# Minibinder variants against bacterial phosphonoacetate hydrolase

Target sequence: MNAAPACPQCSMENTYPDGALYVCADCGHEWSKAVGIDTASDPESSVVRDANGNVLSDGDSVVLAKDLRVKGSSITLKMGTRVKNIRIVGGDHEIDCKTDAGSFMLKACFLKKA

Starting binder: SREYFYELLYNAAMVFRLYIYYYRAYRAARGDRALAALLRRRYLITRRNFLRLLGRAVRYAFNPADD

Predicted complex (target, then binder):
């Protein structure tokens, strides 16, 4: 699967996409997918937005706009819970986060940017 | 989606193969301290990247939060 370019730091081709970034497997360098080089001029298709339409990015803080149940456990995350240092990822749960209470995958439509 | 999960697994498998390659090369690099140091760095990086991808795959499968 040749979805990603060679690493700009080490020139190795063992790279893979990770949300908004490419990652080099060999050296660990991470860089943003190029904007305006040769890819989509439709930023809405790649942008993750919260419940109010605000753009979410890696490192942002969010709060839950409603109670959410974590599958595979009895844990319910309460509305208003603050989550820091989010990571934007692919798939239908666009937000990967790690907290003292655990690690979860969240849908952006249930979140508000803090 | 299932496509995202399979993408994670595909990339984890690729990175795992690199980890094994660098680890074996490191074990074989007797008498060359510079080469051994480079290979040690590479297998530690590939191991870390593999564990990140695997962990994300597990969270995606087992720990999504929904209304």
């Amino acid at each position: 699967m040749n979805a990603a370019p060679a690493c700009p730091q080490c020139s190795m081709e063992n790279t893979y996409p990770d949300g908004a970034l490419y990652v080099c497997a060999d050296c660990g360098h991470e860089w943003s997918k190029a904007v305006g080089i040769d890819t989509a001029s439709d930023p809405e298709s790649s942008v993750v937005r919260d419940a109010n339409g605000n753009v979410l990015s890696d490192g942002d803080s969010v709060v839950l706009a409603k109670d959410l149940r974590v599958k595979g456990s009895s844990i319910t995350l309460k509305m208003g819970t603050r989550v820091k240092n989010i990571r934007i990822v692919g798939g239908d749960h666009e937000i990967d986060c790690k907290t003292d209470a655990g690690s979860f995958m969240l849908k952006a439509c249930f979140l508000k940017k803090a | 989606s299932r496509e995202y999960f399979y993408e994670l697994l595909y990339n984890a498998a690729m990175v795992f193969r690199l980890y094994i390659y660098y680890y074996r090369a490191y074990r074989a690099a007797r008498g060359d301290r510079a080469l051994a140091a480079l290979l040690r760095r590479r297998y530690l990086i590939t191991r870390r990247n593999f564990l990140r991808l695997l962990g994300r795959a597990v969270r995606y499968a087992f720990n999504p939060a929904d209304d």

All structures here were generated by modelling, and their effects on binding were predicted rather than measured.

## R56K + D66E

R56K + D66E ranked lower than the starting design, which remained the template. Arg56, in the binder's second helix, had formed salt bridges with target Asp18 and Asp96. Asp66, in the binder's tail loop, had hydrogen-bonded to target His93 and the Arg69 backbone. Both replacements preserved charge but changed geometry. The variant could not be placed reliably, so its contacts are unknown.

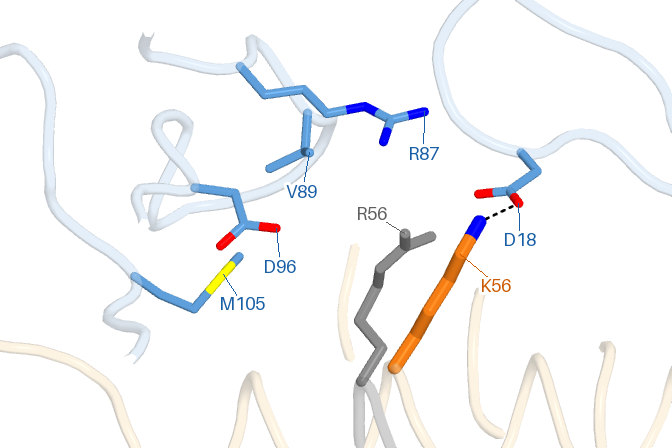
Close-up of R56K near target Asp18, Arg87 and Asp96, with the old side chain gray, the new one orange and target residues blue. In every panel, a dashed line is a polar contact in that particular model; the text counts only contacts that most of the models share.

## S1N + Y4T + P64E

The S1N + Y4T + P64E variant underperformed the template in silico. In the template, the Ser1 backbone bonded to target Asp92, Tyr4 covered target Gly90 and Gly91, and Pro64 lay against target Lys71 and His93. Threonine offers less surface than an aromatic ring, but the modelled complex was too uncertain to show which replacement mattered.

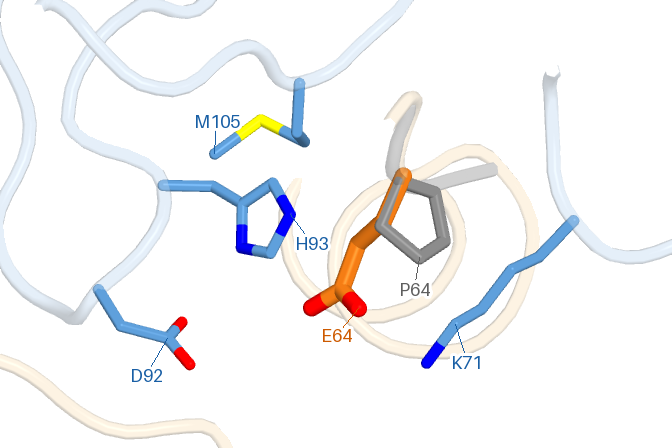
Close-up of P64E with target Lys71, Asp92 and His93.

## N49L

N49L outperformed the template in silico and took its place. Asn49, in helix 2, had hydrogen-bonded to the backbone of target Ala25. Leucine traded that bond for nonpolar contact with target Val23 and Ala25, while binder Ile45 and Thr46 picked up contacts nearby. Covering this small hydrophobic patch was probably worth more than the hydrogen bond.

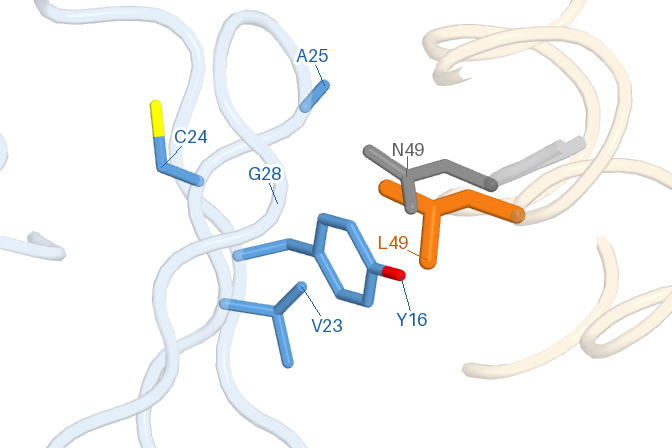
Close-up of N49L with target Tyr16, Val23 and Ala25.

## L18F + R59G

With L18F + R59G, the binder scored far below the template. Leu18, in helix 1, had rested against target Asn14. Arg59, in helix 2, had paired with target Asp96 and lain across Ser103 and Met105. Glycine can do neither and tends to destabilize helices, while phenylalanine adds bulk. No trustworthy binding arrangement emerged to distinguish these explanations.

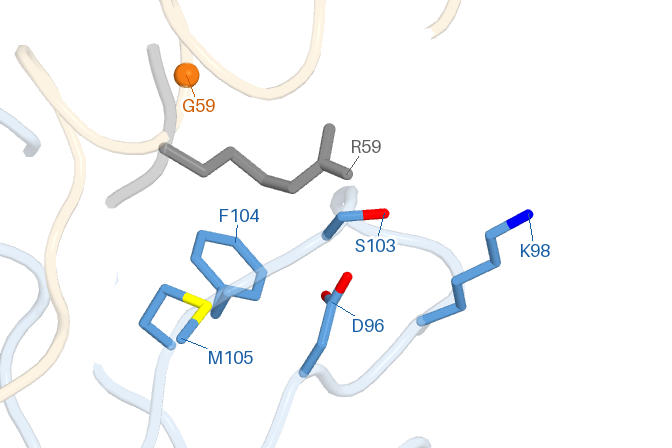
Close-up of R59G with target Asp96, Ser103 and Met105.

## P64R + A65V

P64R + A65V ranked higher and became the template. Both replacements sat in the binder's tail. Arg64 kept proline's backbone bond to target Lys71 and its contact with His93, though it brought a positive charge near that lysine. Val65 lost alanine's backbone bond to target His93 but reached beyond Leu68 and Val70 to Leu77, Phe104 and Leu106. Binder Asn63 also engaged target Ser103 and Phe104. The added hydrophobic contact looked attractive, but neither replacement was tested alone.

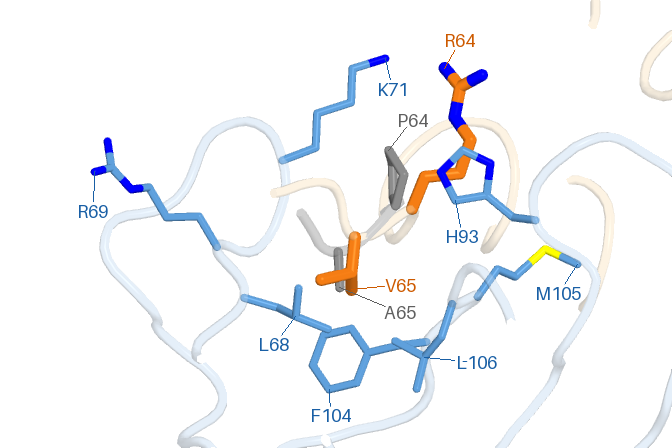
Close-up of P64R + A65V with target Leu68, Lys71, His93, Phe104 and Leu106.

## L49Y + R56H

The L49Y + R56H pair underperformed badly in silico. Tyr49 still touched target Val23 and hydrogen-bonded to Glu30 and the Gly28 backbone, but left Ala25. His56 lay against target Val89 and Met105 without arginine's salt bridges to Asp18 and Asp96. Shorter and mostly neutral, histidine probably suited those acids poorly, although the bulky tyrosine may have contributed.

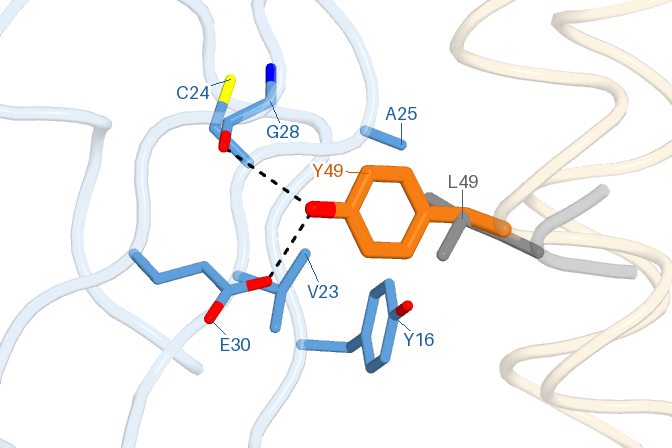
Close-up of L49Y with target Val23, Ala25, Gly28 and Glu30.

## T46Y

On its own, T46Y ranked much lower than the template. Thr46, in helix 2, had only grazed target Ala25, and tyrosine made fuller contact. However, binder Leu18 lost target Asn14, binder Tyr22 lost its hydrogen bond to target Asp26, and binder Ser1 lost its bond to target Asp92. The ring may have wedged helix 1 out of position.

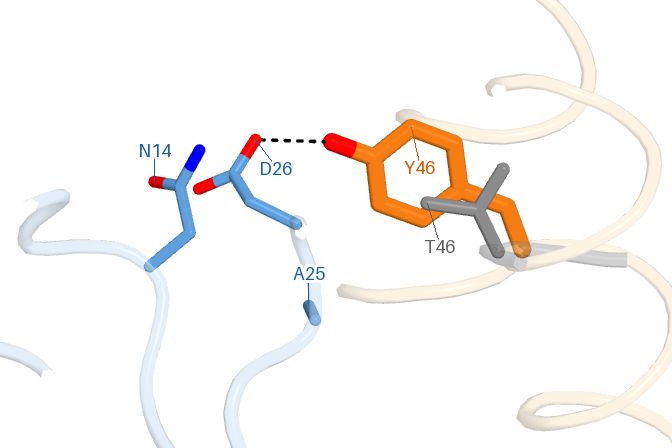
Close-up of T46Y with target Asn14, Ala25 and Asp26.

## R64H + V65Y

R64H + V65Y scored well below the template. Tyr65 touched the same hydrophobic target residues as valine, plus Arg69, and its backbone bonded to target His93. Yet the backbone bonds from binder position 64 to target Lys71 and from 65 to target Met105 disappeared, as did binder Asp66's bond to target His93. The larger side chain plausibly displaced the tail, though His64 could share responsibility.

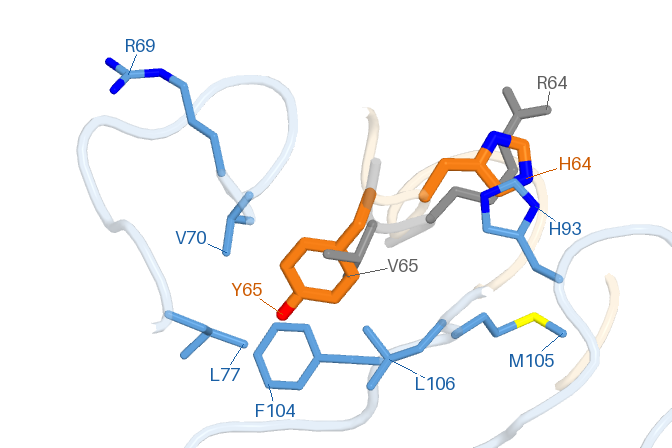
Close-up of R64H + V65Y with target Val70, Leu77, His93 and Met105.

## M14Q + L49S

Combining M14Q + L49S gave a far lower rank. Met14, in helix 1, had leaned on target Tyr16, whereas glutamine found no lasting partner. Ser49 touched target Tyr16 and Ala25 but no longer reached Val23. Both replacements made the binding face more polar, probably leaving hydrophobic target surface less well covered.

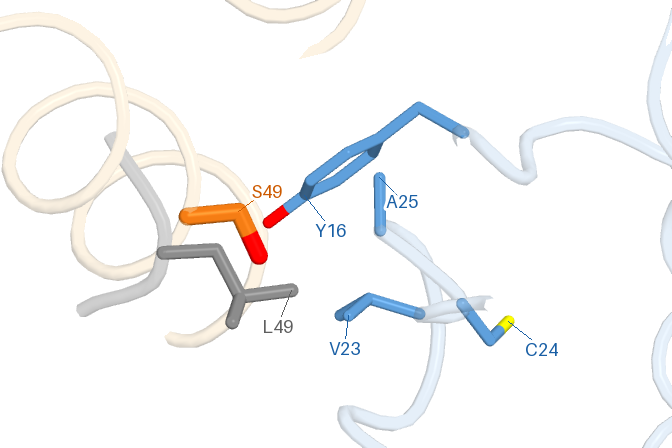
Close-up of L49S with target Tyr16, Val23 and Ala25.

## N11F + V15F + Y22R

N11F + V15F + Y22R, all in helix 1, underperformed by a wide margin in silico. Arg22 replaced tyrosine's hydrogen bond to target Asp26 with a salt bridge and bonded to the Ala25 backbone. Phe15 stayed against target Tyr16, but Phe11 lost the contact asparagine had made there, as did binder Leu53. Binder Leu18 also left target Asn14. Crowding around the target tyrosine may have outweighed the new charge pair.

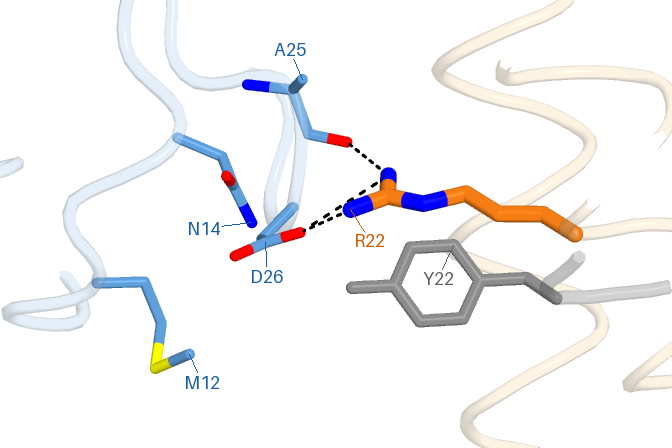
Close-up of Y22R with target Asn14, Ala25 and Asp26.

## L44K

L44K ranked about level with the template and was not adopted. Neither leucine nor lysine at this helix 2 position made persistent contact with the target, which probably explains the tolerance for a new charge.

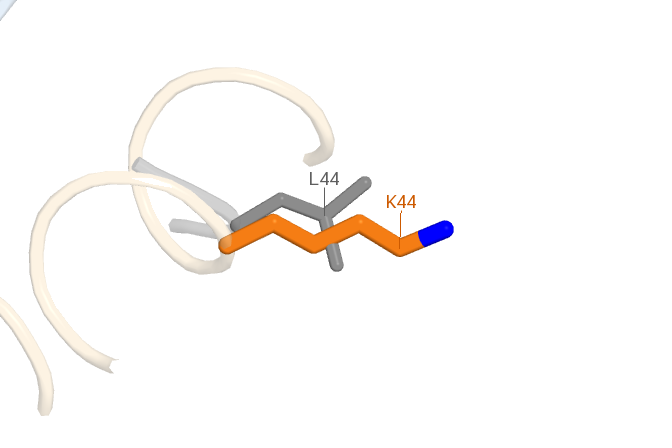
Close-up of L44K, with no target residue near enough to be drawn.

## L18G + L49D

The L18G + L49D variant scored far below the template. Gly18 kept only a trace of leucine's contact with target Asn14. Asp49 hydrogen-bonded to target Tyr16 but lost Val23, and binder Met14 shifted from target Tyr16 to Thr15. A charge beside a nonpolar patch and a glycine within a helix were both plausible costs.

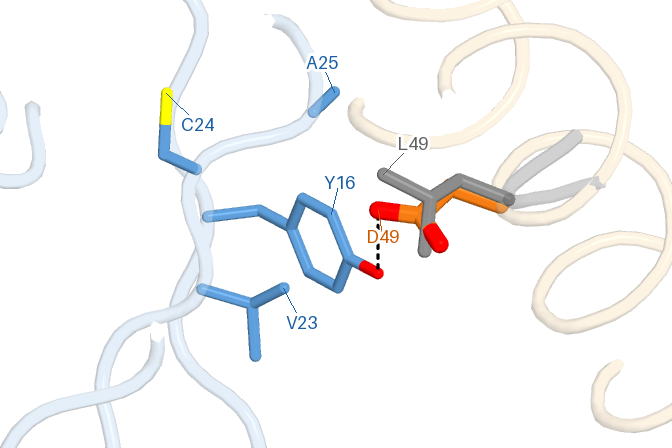
Close-up of L49D with target Tyr16, Val23 and Ala25.

## Y4H + L49I

Y4H + L49I also ranked much lower. His4 preserved the contacts with target Gly90 and Gly91. Ile49 touched target Tyr16 and Ala25 but missed Val23, while binder Arg52 lost its salt bridge to target Asp18 and binder Tyr60 left target Met105. Isoleucine branches closer to the backbone than leucine, so shape may matter alongside hydrophobicity, although an effect of His4 could not be excluded.

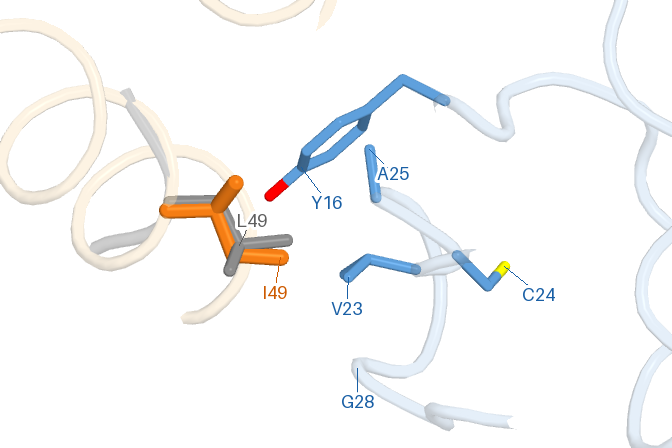
Close-up of L49I with target Tyr16, Val23 and Ala25.

## R59Y + F62I

In silico, R59Y + F62I heavily underperformed the template. Tyr59 maintained contact with target Ser103 and Met105, but offered Asp96 a neutral hydrogen bond in place of a salt bridge. At the end of helix 2, Ile62 lost phenylalanine's marginal contact with target Lys71, and binder Arg56 left target Val89. The missing charge pair was a likely, though not isolated, cause.

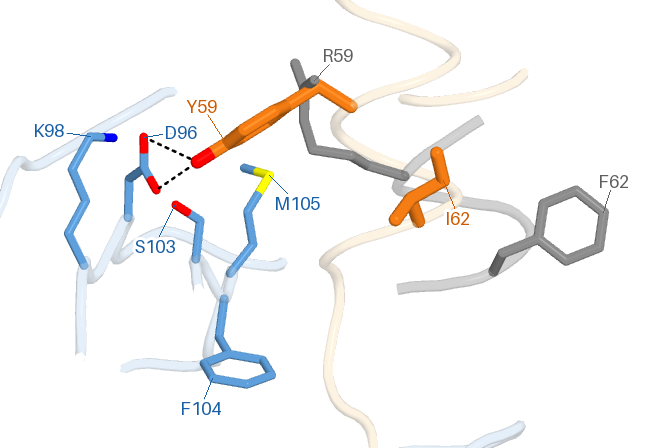
Close-up of R59Y + F62I with target Asp96, Ser103 and Met105.

## R64M + D67G

R64M + D67G scored substantially below the template. Met64 retained the backbone bond to target Lys71 and the contact with His93 while removing a potential charge repulsion. Gly67, however, gave up aspartate's salt bridge to target Lys66 and only brushed Phe110. That suggested the terminal aspartate helped secure the tail.

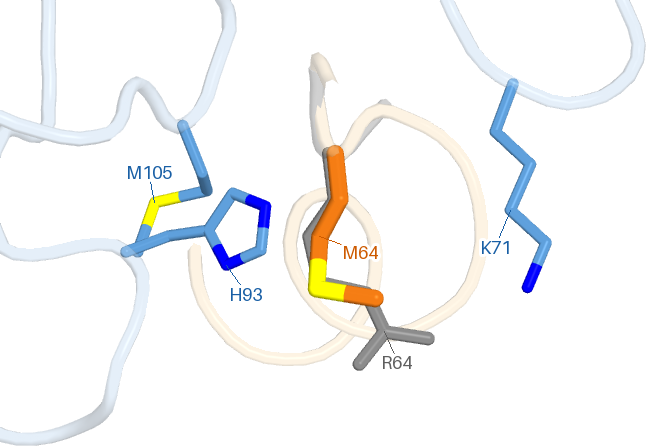
Close-up of R64M with target Lys71, His93 and Met105.

## L18H + R64D

The rank fell sharply with L18H + R64D. His18 added a hydrogen bond to target Asn14, and Asp64 bonded to target His93 while placing an opposite charge beside Lys71. Meanwhile, binder Leu49 lost target Ala25, and binder Asn63 lost target Ser103 and Phe104. The new polar bonds apparently failed to compensate for a poorer fit elsewhere.

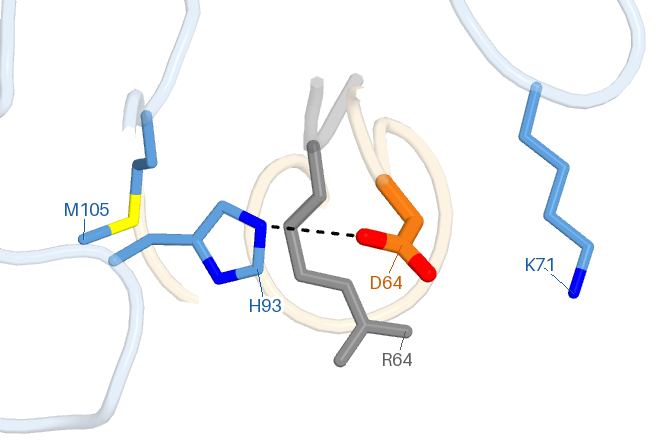
Close-up of R64D with target Lys71, His93 and Met105.

## R48H + L53I

R48H + L53I scored about the same as the template, which was retained. In helix 2, His48 gave up only arginine's faint contact with target Gly28, and Ile53 touched target Tyr16 as leucine had. Either aliphatic side chain seemed adequate at position 53.

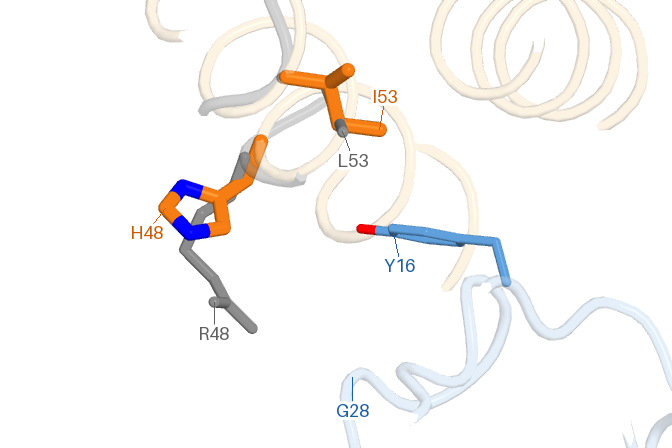
Close-up of R48H + L53I with target Tyr16 and Gly28.

## R48K + R59S

With R48K + R59S, the variant ranked far lower. Lys48 lost the faint contact with target Gly28. Ser59 bonded to the backbone of target Ser103 and touched Met105, but had no salt bridge to Asp96. Because position 48 had tolerated histidine, losing Arg59 was the likelier cause.

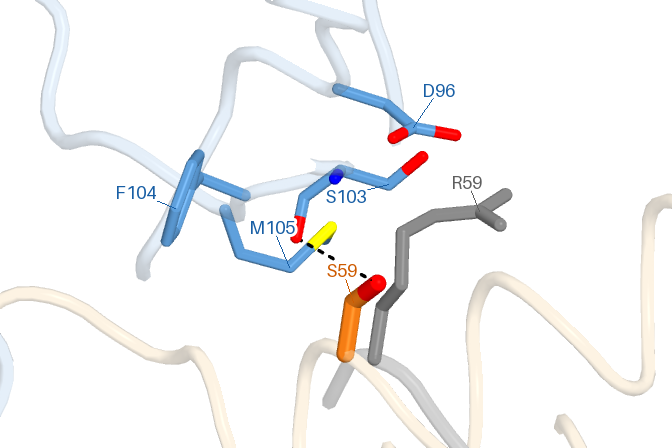
Close-up of R59S with target Asp96, Ser103 and Met105.

## L44K + L51E + V65A

L44K + L51E + V65A outperformed the template in silico and was adopted. Positions 44 and 51 in helix 2 had no stable target contacts before or after. Ala65 kept the backbone bond to target Met105 but lost valine's hydrophobic contacts, while binder Asp66 gained further contact with target His93. These contacts did not explain the gain. Charged residues may have suited the helix surface better, though L44K alone had been neutral. Evidently, valine was not required for a high rank.

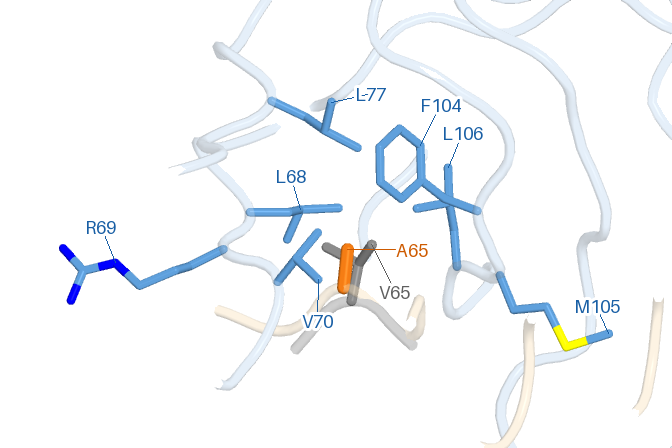
Close-up of V65A with target Leu68, Val70, Phe104 and Met105.

## The final design

That last variant was the best overall, ranking far higher than the start with a confidently modelled interface. It carried L44K + N49L + L51E + P64R.

Final binder: SREYFYELLYNAAMVFRLYIYYYRAYRAARGDRALAALLRRRYKITRRLFERLLGRAVRYAFNRADD

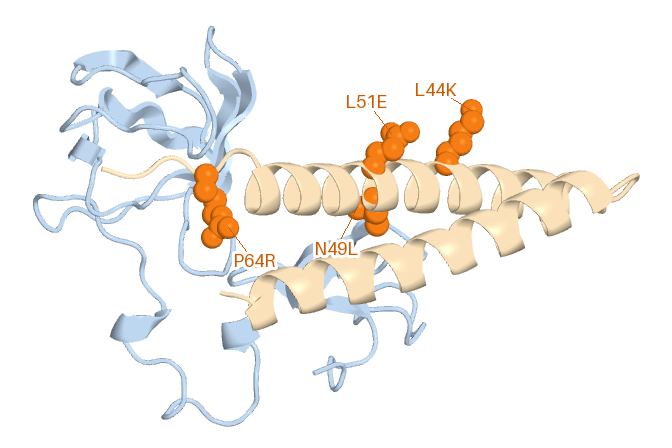
The final complex, with the target pale blue, the binder pale orange and side chains that differ from the start shown as orange spheres.

## What the predictions favor against this target

The clearest preference was leucine at binder position 49, covering target Val23 and Ala25. Tyrosine, serine, aspartate and isoleucine all fared worse there, although always alongside another replacement. Nearby, the models favored keeping binder Asn11, Met14 and Val15 and an aliphatic residue at 53 around target Tyr16, with binder Leu18 against target Asn14 and binder Tyr22 bonded to target Asp26.

Target Asp18, Glu30 and Asp96 were met by arginines at binder positions 52, 56 and 59. Every variant replacing Arg56 or Arg59 ranked lower, again in combinations. Binder Tyr4 and Tyr60 supplied aromatic contact with the target's Gly90–Asp92 loop.

In the tail, the predictions favored preserving backbone bonds to target Met105 and Arg69, a small residue at binder position 65, and the aspartates at 66 and 67 facing target His93 and Lys66. Arg64 featured in the best designs, but its own contribution remained unresolved. Binder positions 44 and 51 accepted charges away from the interface.

The changes to avoid, by these predictions, were added aromatic bulk at position 46 and probably 65, glycine in place of contacting side chains, and new polar bonds gained at the expense of the surrounding fit.